# A minibinder at the surface of an anti-sigma factor antagonist

The target is an anti-sigma factor antagonist.

Target sequence: MSSFTIQSRTSGSIHILELNGELDAHTASHLEDSLKSLIEEKQFNIVVNFSRLDYISSAGLGVFMAYIEDVRSLGGDIKLSNMSDKVYNVFDLLGFPTLYDILHTEEEAIVKFTI

Starting binder sequence: GRRRYLRQRRAFMRRLNRNVAELRELAGSEEDERMADKFHELMVELFEKMAALGQAERAAAIAEALKAGFVELFRVYAAAQ

Modelled complex:
Amino acid sequence: MSSFTIQSRTSGSIHILELNGELDAHTASHLEDSLKSLIEEKQFNIVVNFSRLDYISSAGLGVFMAYIEDVRSLGGDIKLSNMSDKVYNVFDLLGFPTLYDILHTEEEAIVKFTI
Amino acid sequence: GRRRYLRQRRAFMRRLNRNVAELRELAGSEEDERMADKFHELMVELFEKMAALGQAERAAAIAEALKAGFVELFRVYAAAQ
């Protein structure tokens, strides 16, 4: 049975979501709920760490697309970090680097908020 | 140039509008409808950015892949009710 979990933590004013497992149409609501909660709590500086994500489908990517406009319109951003080559290639194939800051490490993503 | 851009934009928007209409028909909640609207807004932005780079056909392919993802997502949400 595949599973998907999110571990949440903070670094200063920046909220970090660590993804674990497989993100697809059947697990995407968990990510959506987490992003909705952050927005509701006025946490608009978000880093998503992909180091433990094994798989992402286009449905999973759709969730990121749906929320980027809202977060940016509120003065924040969603920055992405720690992708495997496999996951990065999916994002790159779909043109996402023109929309997202994709950084090698979580630390780089955190620092990008203060530059 | 400009004539090519306008032709590509018209074709892209026509197909996007059809895809969004299909997503809205599958939407089972106001939240799903909001996601369909966000898909529409984001694909317009993506088209503009990619067309500026000479990659309008790539924007069309991306929109189709993401539309398919939203179809699957909405069907899963509907089945969970």

Every structure and effect described here comes from a computer prediction of the interface, not from measurement.

## Near target Ala25 and Asp70

What happens with binder Leu73 to Gly, which removes a third-helix side chain resting on target Ala25?

Prediction: The design comes out far behind the starting sequence, which remains the incumbent, or best design so far. No reliable binding pose emerges. Glycine probably both uncovers Ala25 and loosens the binder's helix.

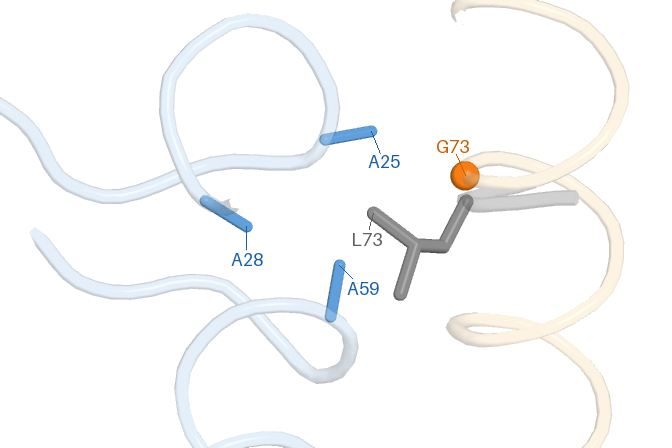
Binder Leu73 to Gly, with the old side chain in gray, the new residue in orange and target Ala25, Ala28 and Ala59 in blue. In every panel, a dashed line is a polar contact in that particular model; the text follows the consensus of the predictions, so the two can differ.

Second-helix Lys38 touches target Ala66 and forms a salt bridge with target Asp70. How does Lys38 to Phe fare?

Prediction: The substitution is expected to hurt. The binder's placement becomes uncertain, plausibly because an uncharged ring cannot replace the salt bridge.

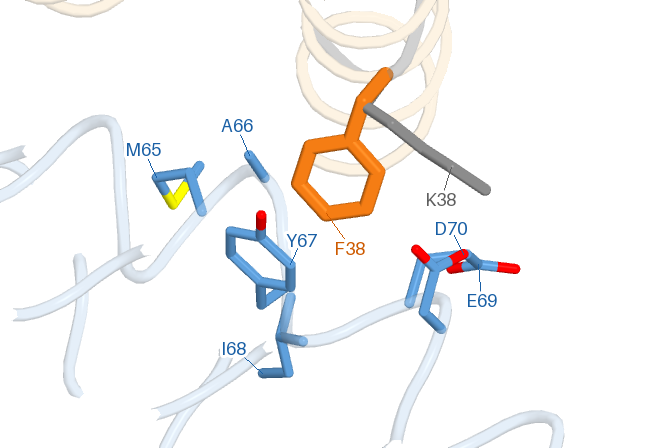
Lys38 to Phe, overlaid on the earlier pose, near target Ala66 and Asp70.

What about Val76 to Ser, where the binder's third helix meets target Ala25 and His26?

Prediction: The modelled interaction gets much weaker, with no dependable pose. Small, polar serine likely covers this target loop less well than valine.

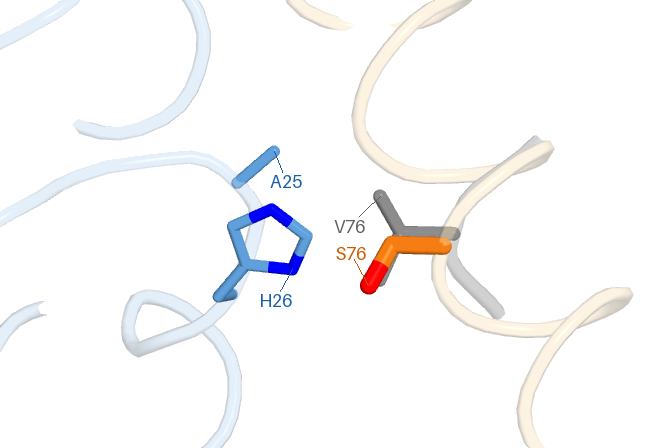
Val76 to Ser beside target Ala25 and His26.

## Around target Met65 and Leu94

Leu42, on the binder's second helix, lies against target Met65. What does Leu42 to Phe do?

Prediction: This design comes out far ahead and becomes the incumbent. The ring keeps the Met65 contact and reaches target Phe96, Leu99 and Tyr100, apparently filling a hydrophobic patch that leucine only partly covers. Binder Leu46 and Lys49 also gain contact with target Thr98, and binder Leu66 with target Leu94.

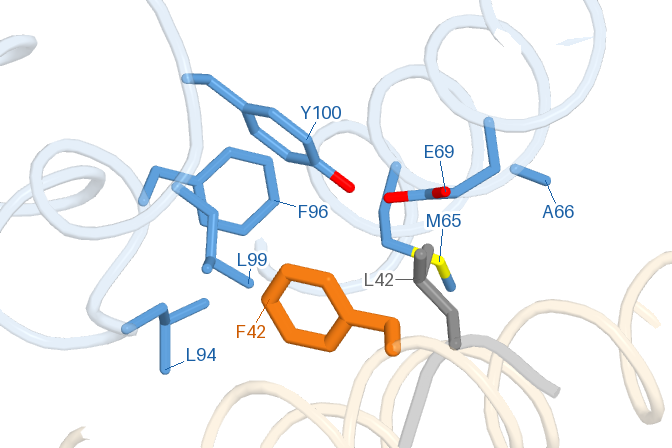
Leu42 to Phe among target Met65, Phe96, Leu99 and Tyr100.

What follows from Ile62 to Lys, at a third-helix position touching target Leu94?

Prediction: It is expected to hurt badly, and the binder has no clear placement. A charged side chain is probably a poor partner for the target's nonpolar leucine.

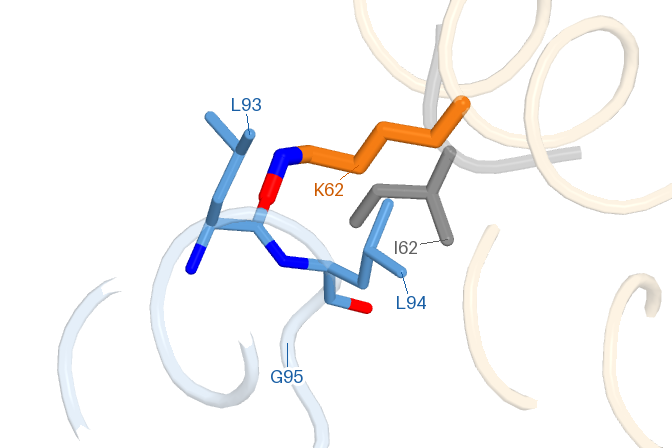
Ile62 to Lys near target Leu93, Leu94 and Gly95.

Binder Met35, in the second helix, sits against target Val63 and Ala66. How does Met35 to Phe compare?

Prediction: The design falls far behind the incumbent and yields no trustworthy pose. Both residues are hydrophobic, so shape is the likely problem: a rigid ring may not fit where methionine can bend.

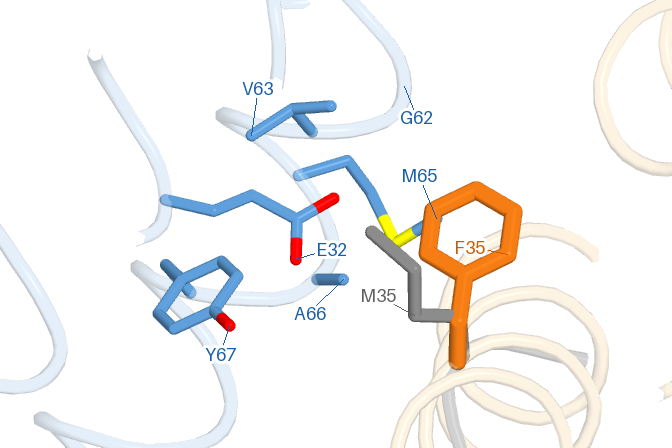
Met35 to Phe, overlaid on the earlier pose, near target Val63 and Ala66.

Binder Phe42 contacts target Met65, Phe96, Leu99 and Tyr100. What is the effect of Phe42 to Arg?

Prediction: The modelled interaction weakens sharply, and the docking becomes uncertain. Arginine presumably gives up the ring's packing while pushing a charge into nonpolar surroundings.

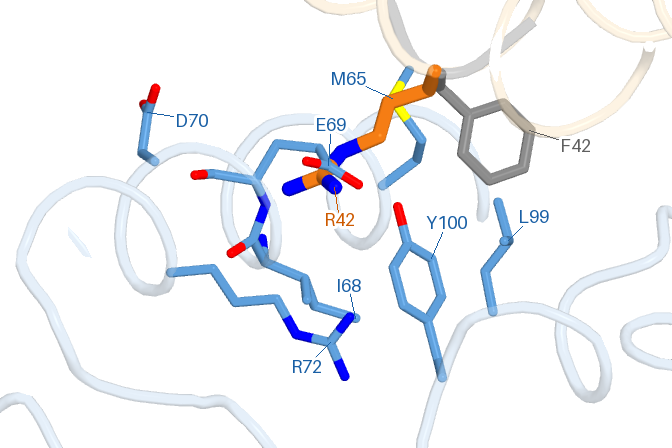
Phe42 to Arg, overlaid on the earlier pose, near target Met65, Leu99 and Tyr100.

And Met35 to Tyr, replacing the binder methionine that meets target Val63 and Ala66?

Prediction: This comes out far behind, without a settled pose. Tyrosine and phenylalanine fare alike, supporting the idea that an aromatic ring crowds this spot.

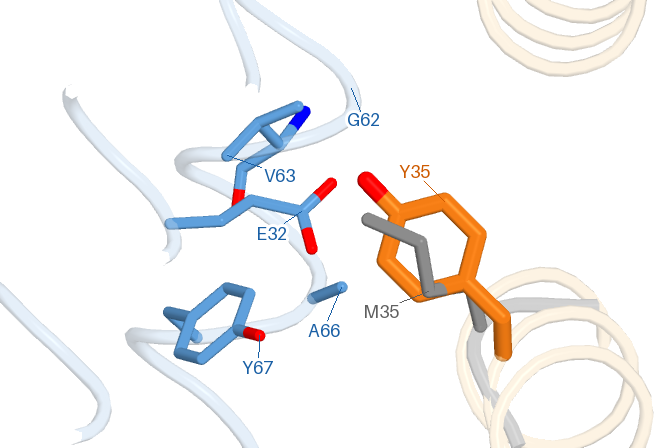
Met35 to Tyr, overlaid on the earlier pose, near target Val63 and Ala66.

Phe70, on the binder's third helix, covers target Gly62 and Met65. What does Phe70 to Val bring?

Prediction: In this incumbent, the substitution is expected to hurt greatly. The complex cannot be modelled with confidence, perhaps because shorter valine loses packing that this particular sequence depends on.

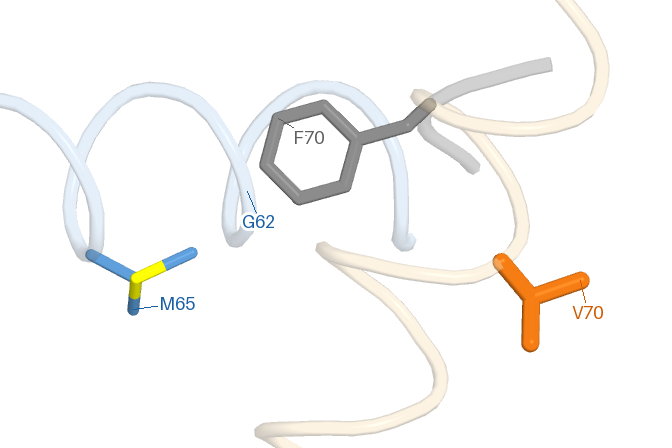
Phe70 to Val, overlaid on the earlier pose, beside target Gly62 and Met65.

How does binder Phe70 to Leu fare at the same contact with target Gly62 and Met65?

Prediction: The modelled interaction again gets much weaker, leaving the pose in doubt. In this background, even a larger aliphatic side chain seems unable to stand in for the ring.

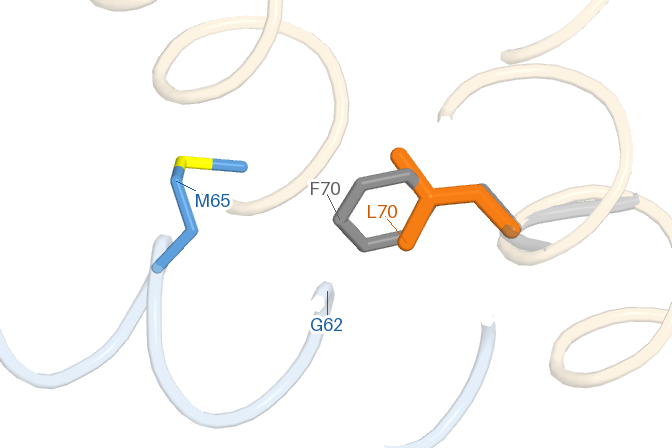
Phe70 to Leu, overlaid on the earlier pose, beside target Gly62 and Met65.

## The third helix near target Ser58 and Glu32

Binder Gly69 only grazes target Ser58 and Ala59. What happens with Gly69 to Trp?

Prediction: The design lands far behind, with no reliable placement. The helix probably passes too close to the target here to admit so large a side chain.

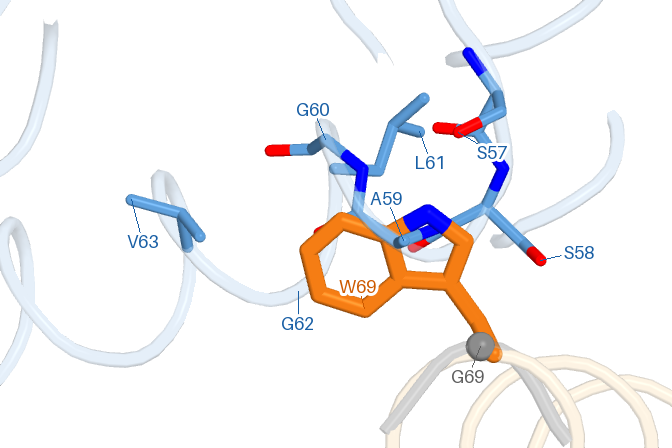
Gly69 to Trp, overlaid on the earlier pose, near target Ser58, Ala59 and Gly62.

Binder Ala65 makes light contact with target Ser58 and Leu94. What happens with Ala65 to Glu?

Prediction: The substitution is expected to help, and it joins Phe42 in the incumbent. Glutamate hydrogen-bonds to Ser58 and lies against both target residues. Its length likely lets it supply a polar bond and packing together.

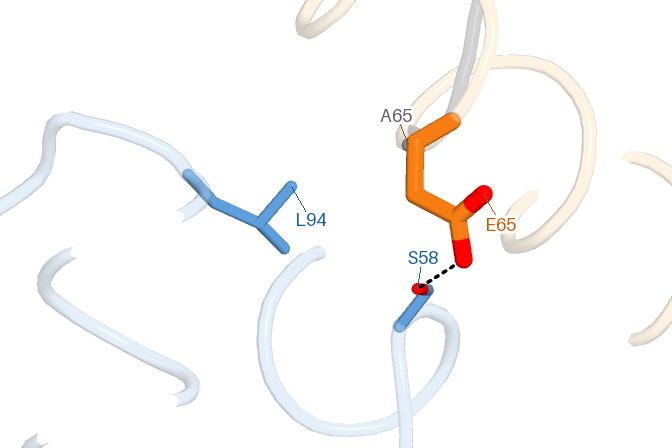
Ala65 to Glu beside target Ser58 and Leu94.

What does Tyr77 to Arg do, given that the binder's tyrosine touches and hydrogen-bonds to target Glu32?

Prediction: The design comes out about level, so the incumbent keeps tyrosine. Arginine forms a salt bridge with Glu32, apparently trading one polar contact for another of similar worth.

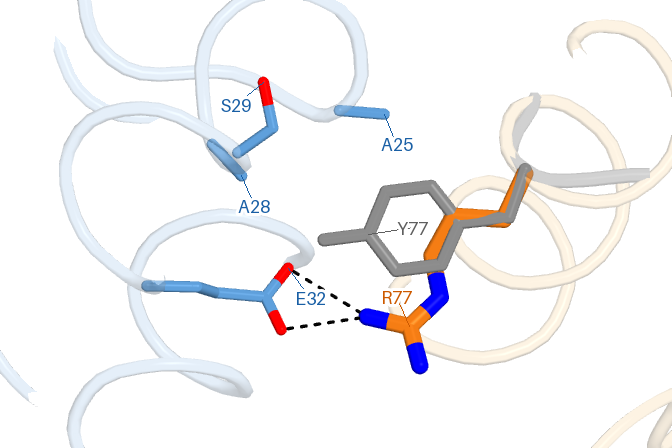
Tyr77 to Arg near target Ala28, Ser29 and Glu32.

Binder Glu65 hydrogen-bonds to target Ser58 and rests against it and target Leu94. How does Glu65 to Gln compare?

Prediction: The modelled interaction gets weaker, and glutamate stays. Glutamine retains the Leu94 contact but loses Ser58. Since the two side chains are similar in size, the carboxylate's strength as a hydrogen-bond acceptor may be the difference.

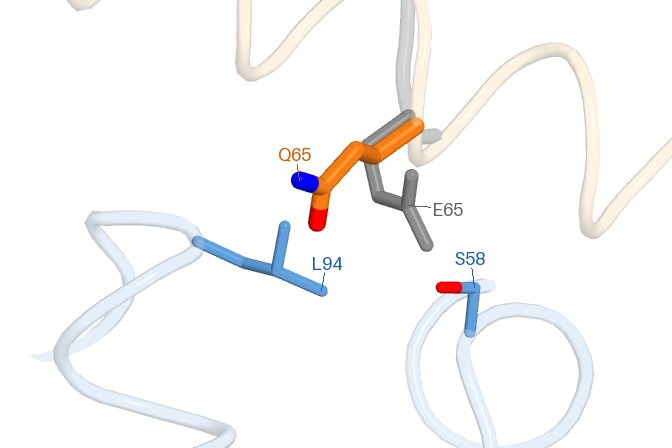
Glu65 to Gln beside target Ser58 and Leu94.

## From target Met65 and Glu69 to the Ala25 loop

What is the effect of Phe39 to Arg, where the binder's second helix leans on target Met65?

Prediction: It is expected to hurt severely, and no convincing pose remains. Replacing the ring with a charge may disturb both this nonpolar contact and the binder's own packing.

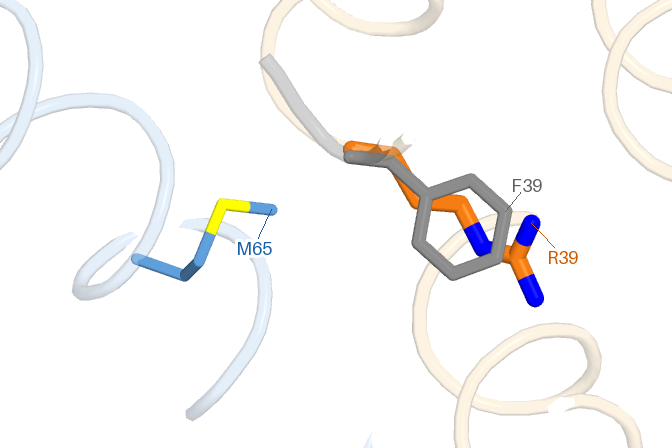
Phe39 to Arg, overlaid on the earlier pose, beside target Met65.

Second-helix Glu41 lies near target Glu69 in the starting design but has no consistent target contact in the incumbent. What about Glu41 to Arg?

Prediction: The design comes out ahead and takes over as incumbent. Arginine lies against Glu69 and forms a salt bridge with it, so complementary charge is the likely reason. Binder Glu45 also no longer sits close to that like charge. Elsewhere, binder Arg58 gains a hydrogen bond to the backbone of target Leu93, and binder Leu73 reaches target Ala59, while binder Leu46 and Leu66 lose target Thr98 and Leu94, respectively.

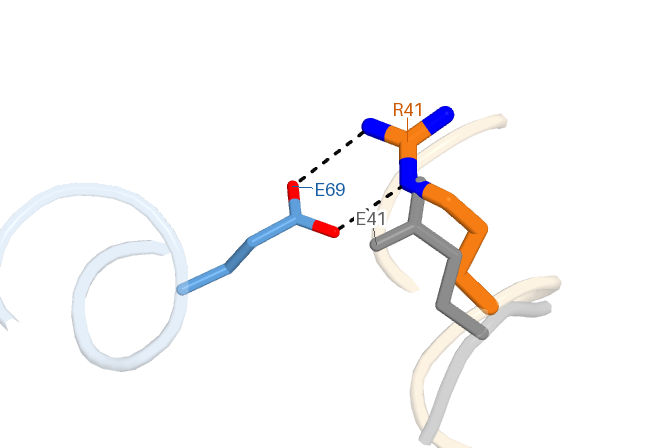
Glu41 to Arg beside target Glu69.

Binder Phe42 now touches target Met65, Phe96 and Leu99, while third-helix Glu72 rests on target Ala25. How do Phe42 to Trp and Glu72 to Tyr fare together?

Prediction: The modelled interaction gets far weaker, with no dependable pose. Tryptophan may overfill the hydrophobic patch, but neither substitution is tested alone, so either or both could be responsible.

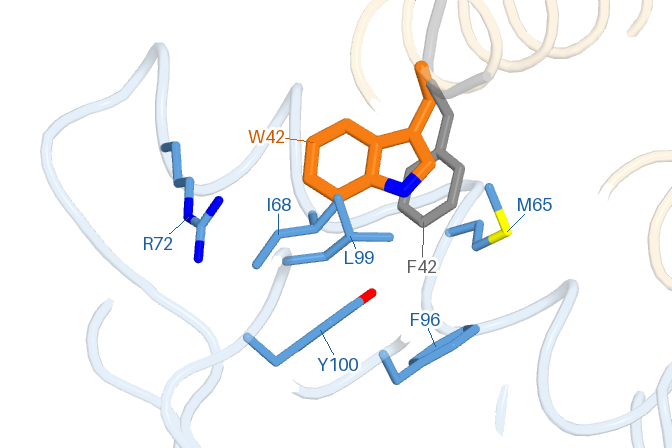
Phe42 to Trp among target Met65, Phe96, Leu99 and Tyr100.

Second-helix Met50 has no consistent target contact, and binder Phe70 covers target Gly62 and Met65. How do Met50 to Leu and Phe70 to Val fare together?

Prediction: The pair is expected to help, and both enter the incumbent. Leu50 just brushes target Thr98, and Val70 just brushes target Met65. Binder Phe39 and Leu66 pick up packing against Met65, and Leu66 also meets target Leu61, suggesting that neighbouring side chains rearrange. Valine alone comes out far behind in an earlier incumbent, but that design lacks Glu65 and Arg41 as well as Leu50, so the reversal cannot be credited to Leu50 alone.

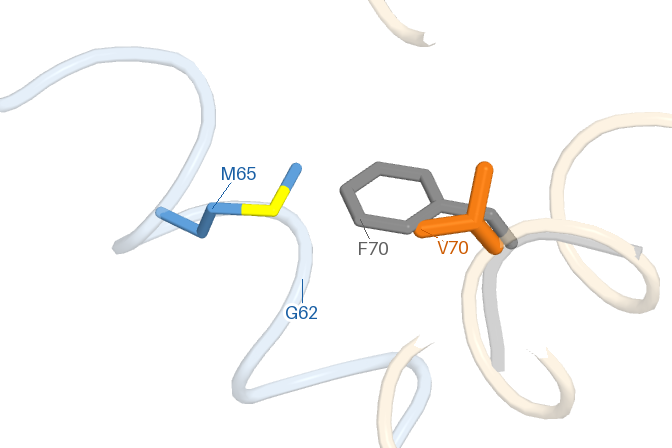
Phe70 to Val beside target Gly62 and Met65.

What does binder Glu72 to Gln change at its contact with target Ala25?

Prediction: The modelled interaction is essentially unchanged, and the incumbent stands. Glutamine only skims target Ala25 and Ala59, and the outcome suggests that the charge here matters little.

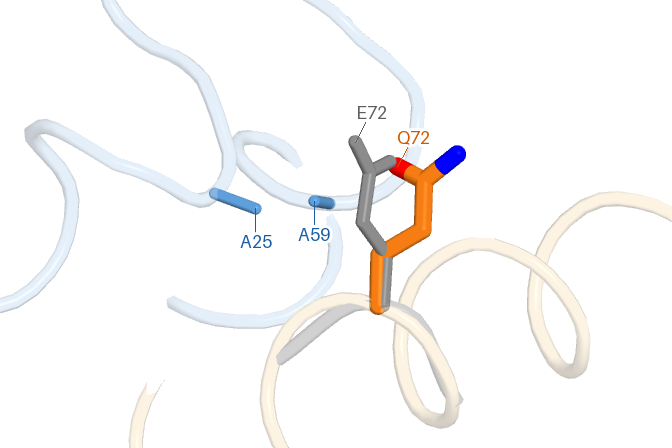
Glu72 to Gln near target Ala25 and Ala59.

## The interface as a whole

The best design overall carries Glu41 to Arg, Leu42 to Phe, Met50 to Leu, Ala65 to Glu and Phe70 to Val. It comes out far ahead of the start in the prediction, with a confidently modelled interface.

Final binder sequence: GRRRYLRQRRAFMRRLNRNVAELRELAGSEEDERMADKFHRFMVELFEKLAALGQAERAAAIAEELKAGVVELFRVYAAAQ

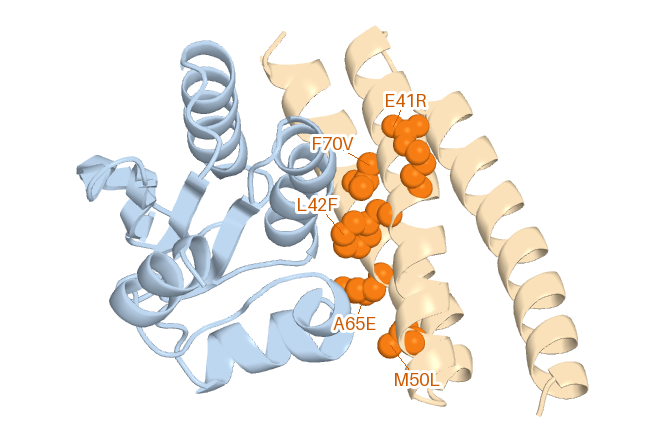
The final complex, with the target in pale blue, the binder in pale orange and side chains that differ from the start as orange spheres.

The predictions favor a hydrophobic centre built on binder Phe42, which meets target Met65, Ile68, Phe96, Leu99 and Tyr100. Around it, they favor a flexible methionine at binder position 35, Phe39 against target Met65, and Ile62 against target Leu94. Binder Leu73 and Val76 supply nonpolar cover for the target's Ala25 loop.

Among polar contacts, they favor binder Lys38 and Arg41 opposite target Asp70 and Glu69, and a glutamate at binder position 65 to hydrogen-bond with target Ser58. There is more latitude at binder position 77, which takes tyrosine or arginine, and at 72, which takes glutamate or glutamine.

On the binder, the predictions disfavor positive charge at 39, 42 and 62, aromatic rings at 35 and 38, great bulk at 69, and cutting 73 or 76 down to glycine or serine. Position 70 depends on context: a smaller side chain is disfavored as a lone substitution, yet valine is favored as part of the design that also holds Leu50, Arg41 and Glu65.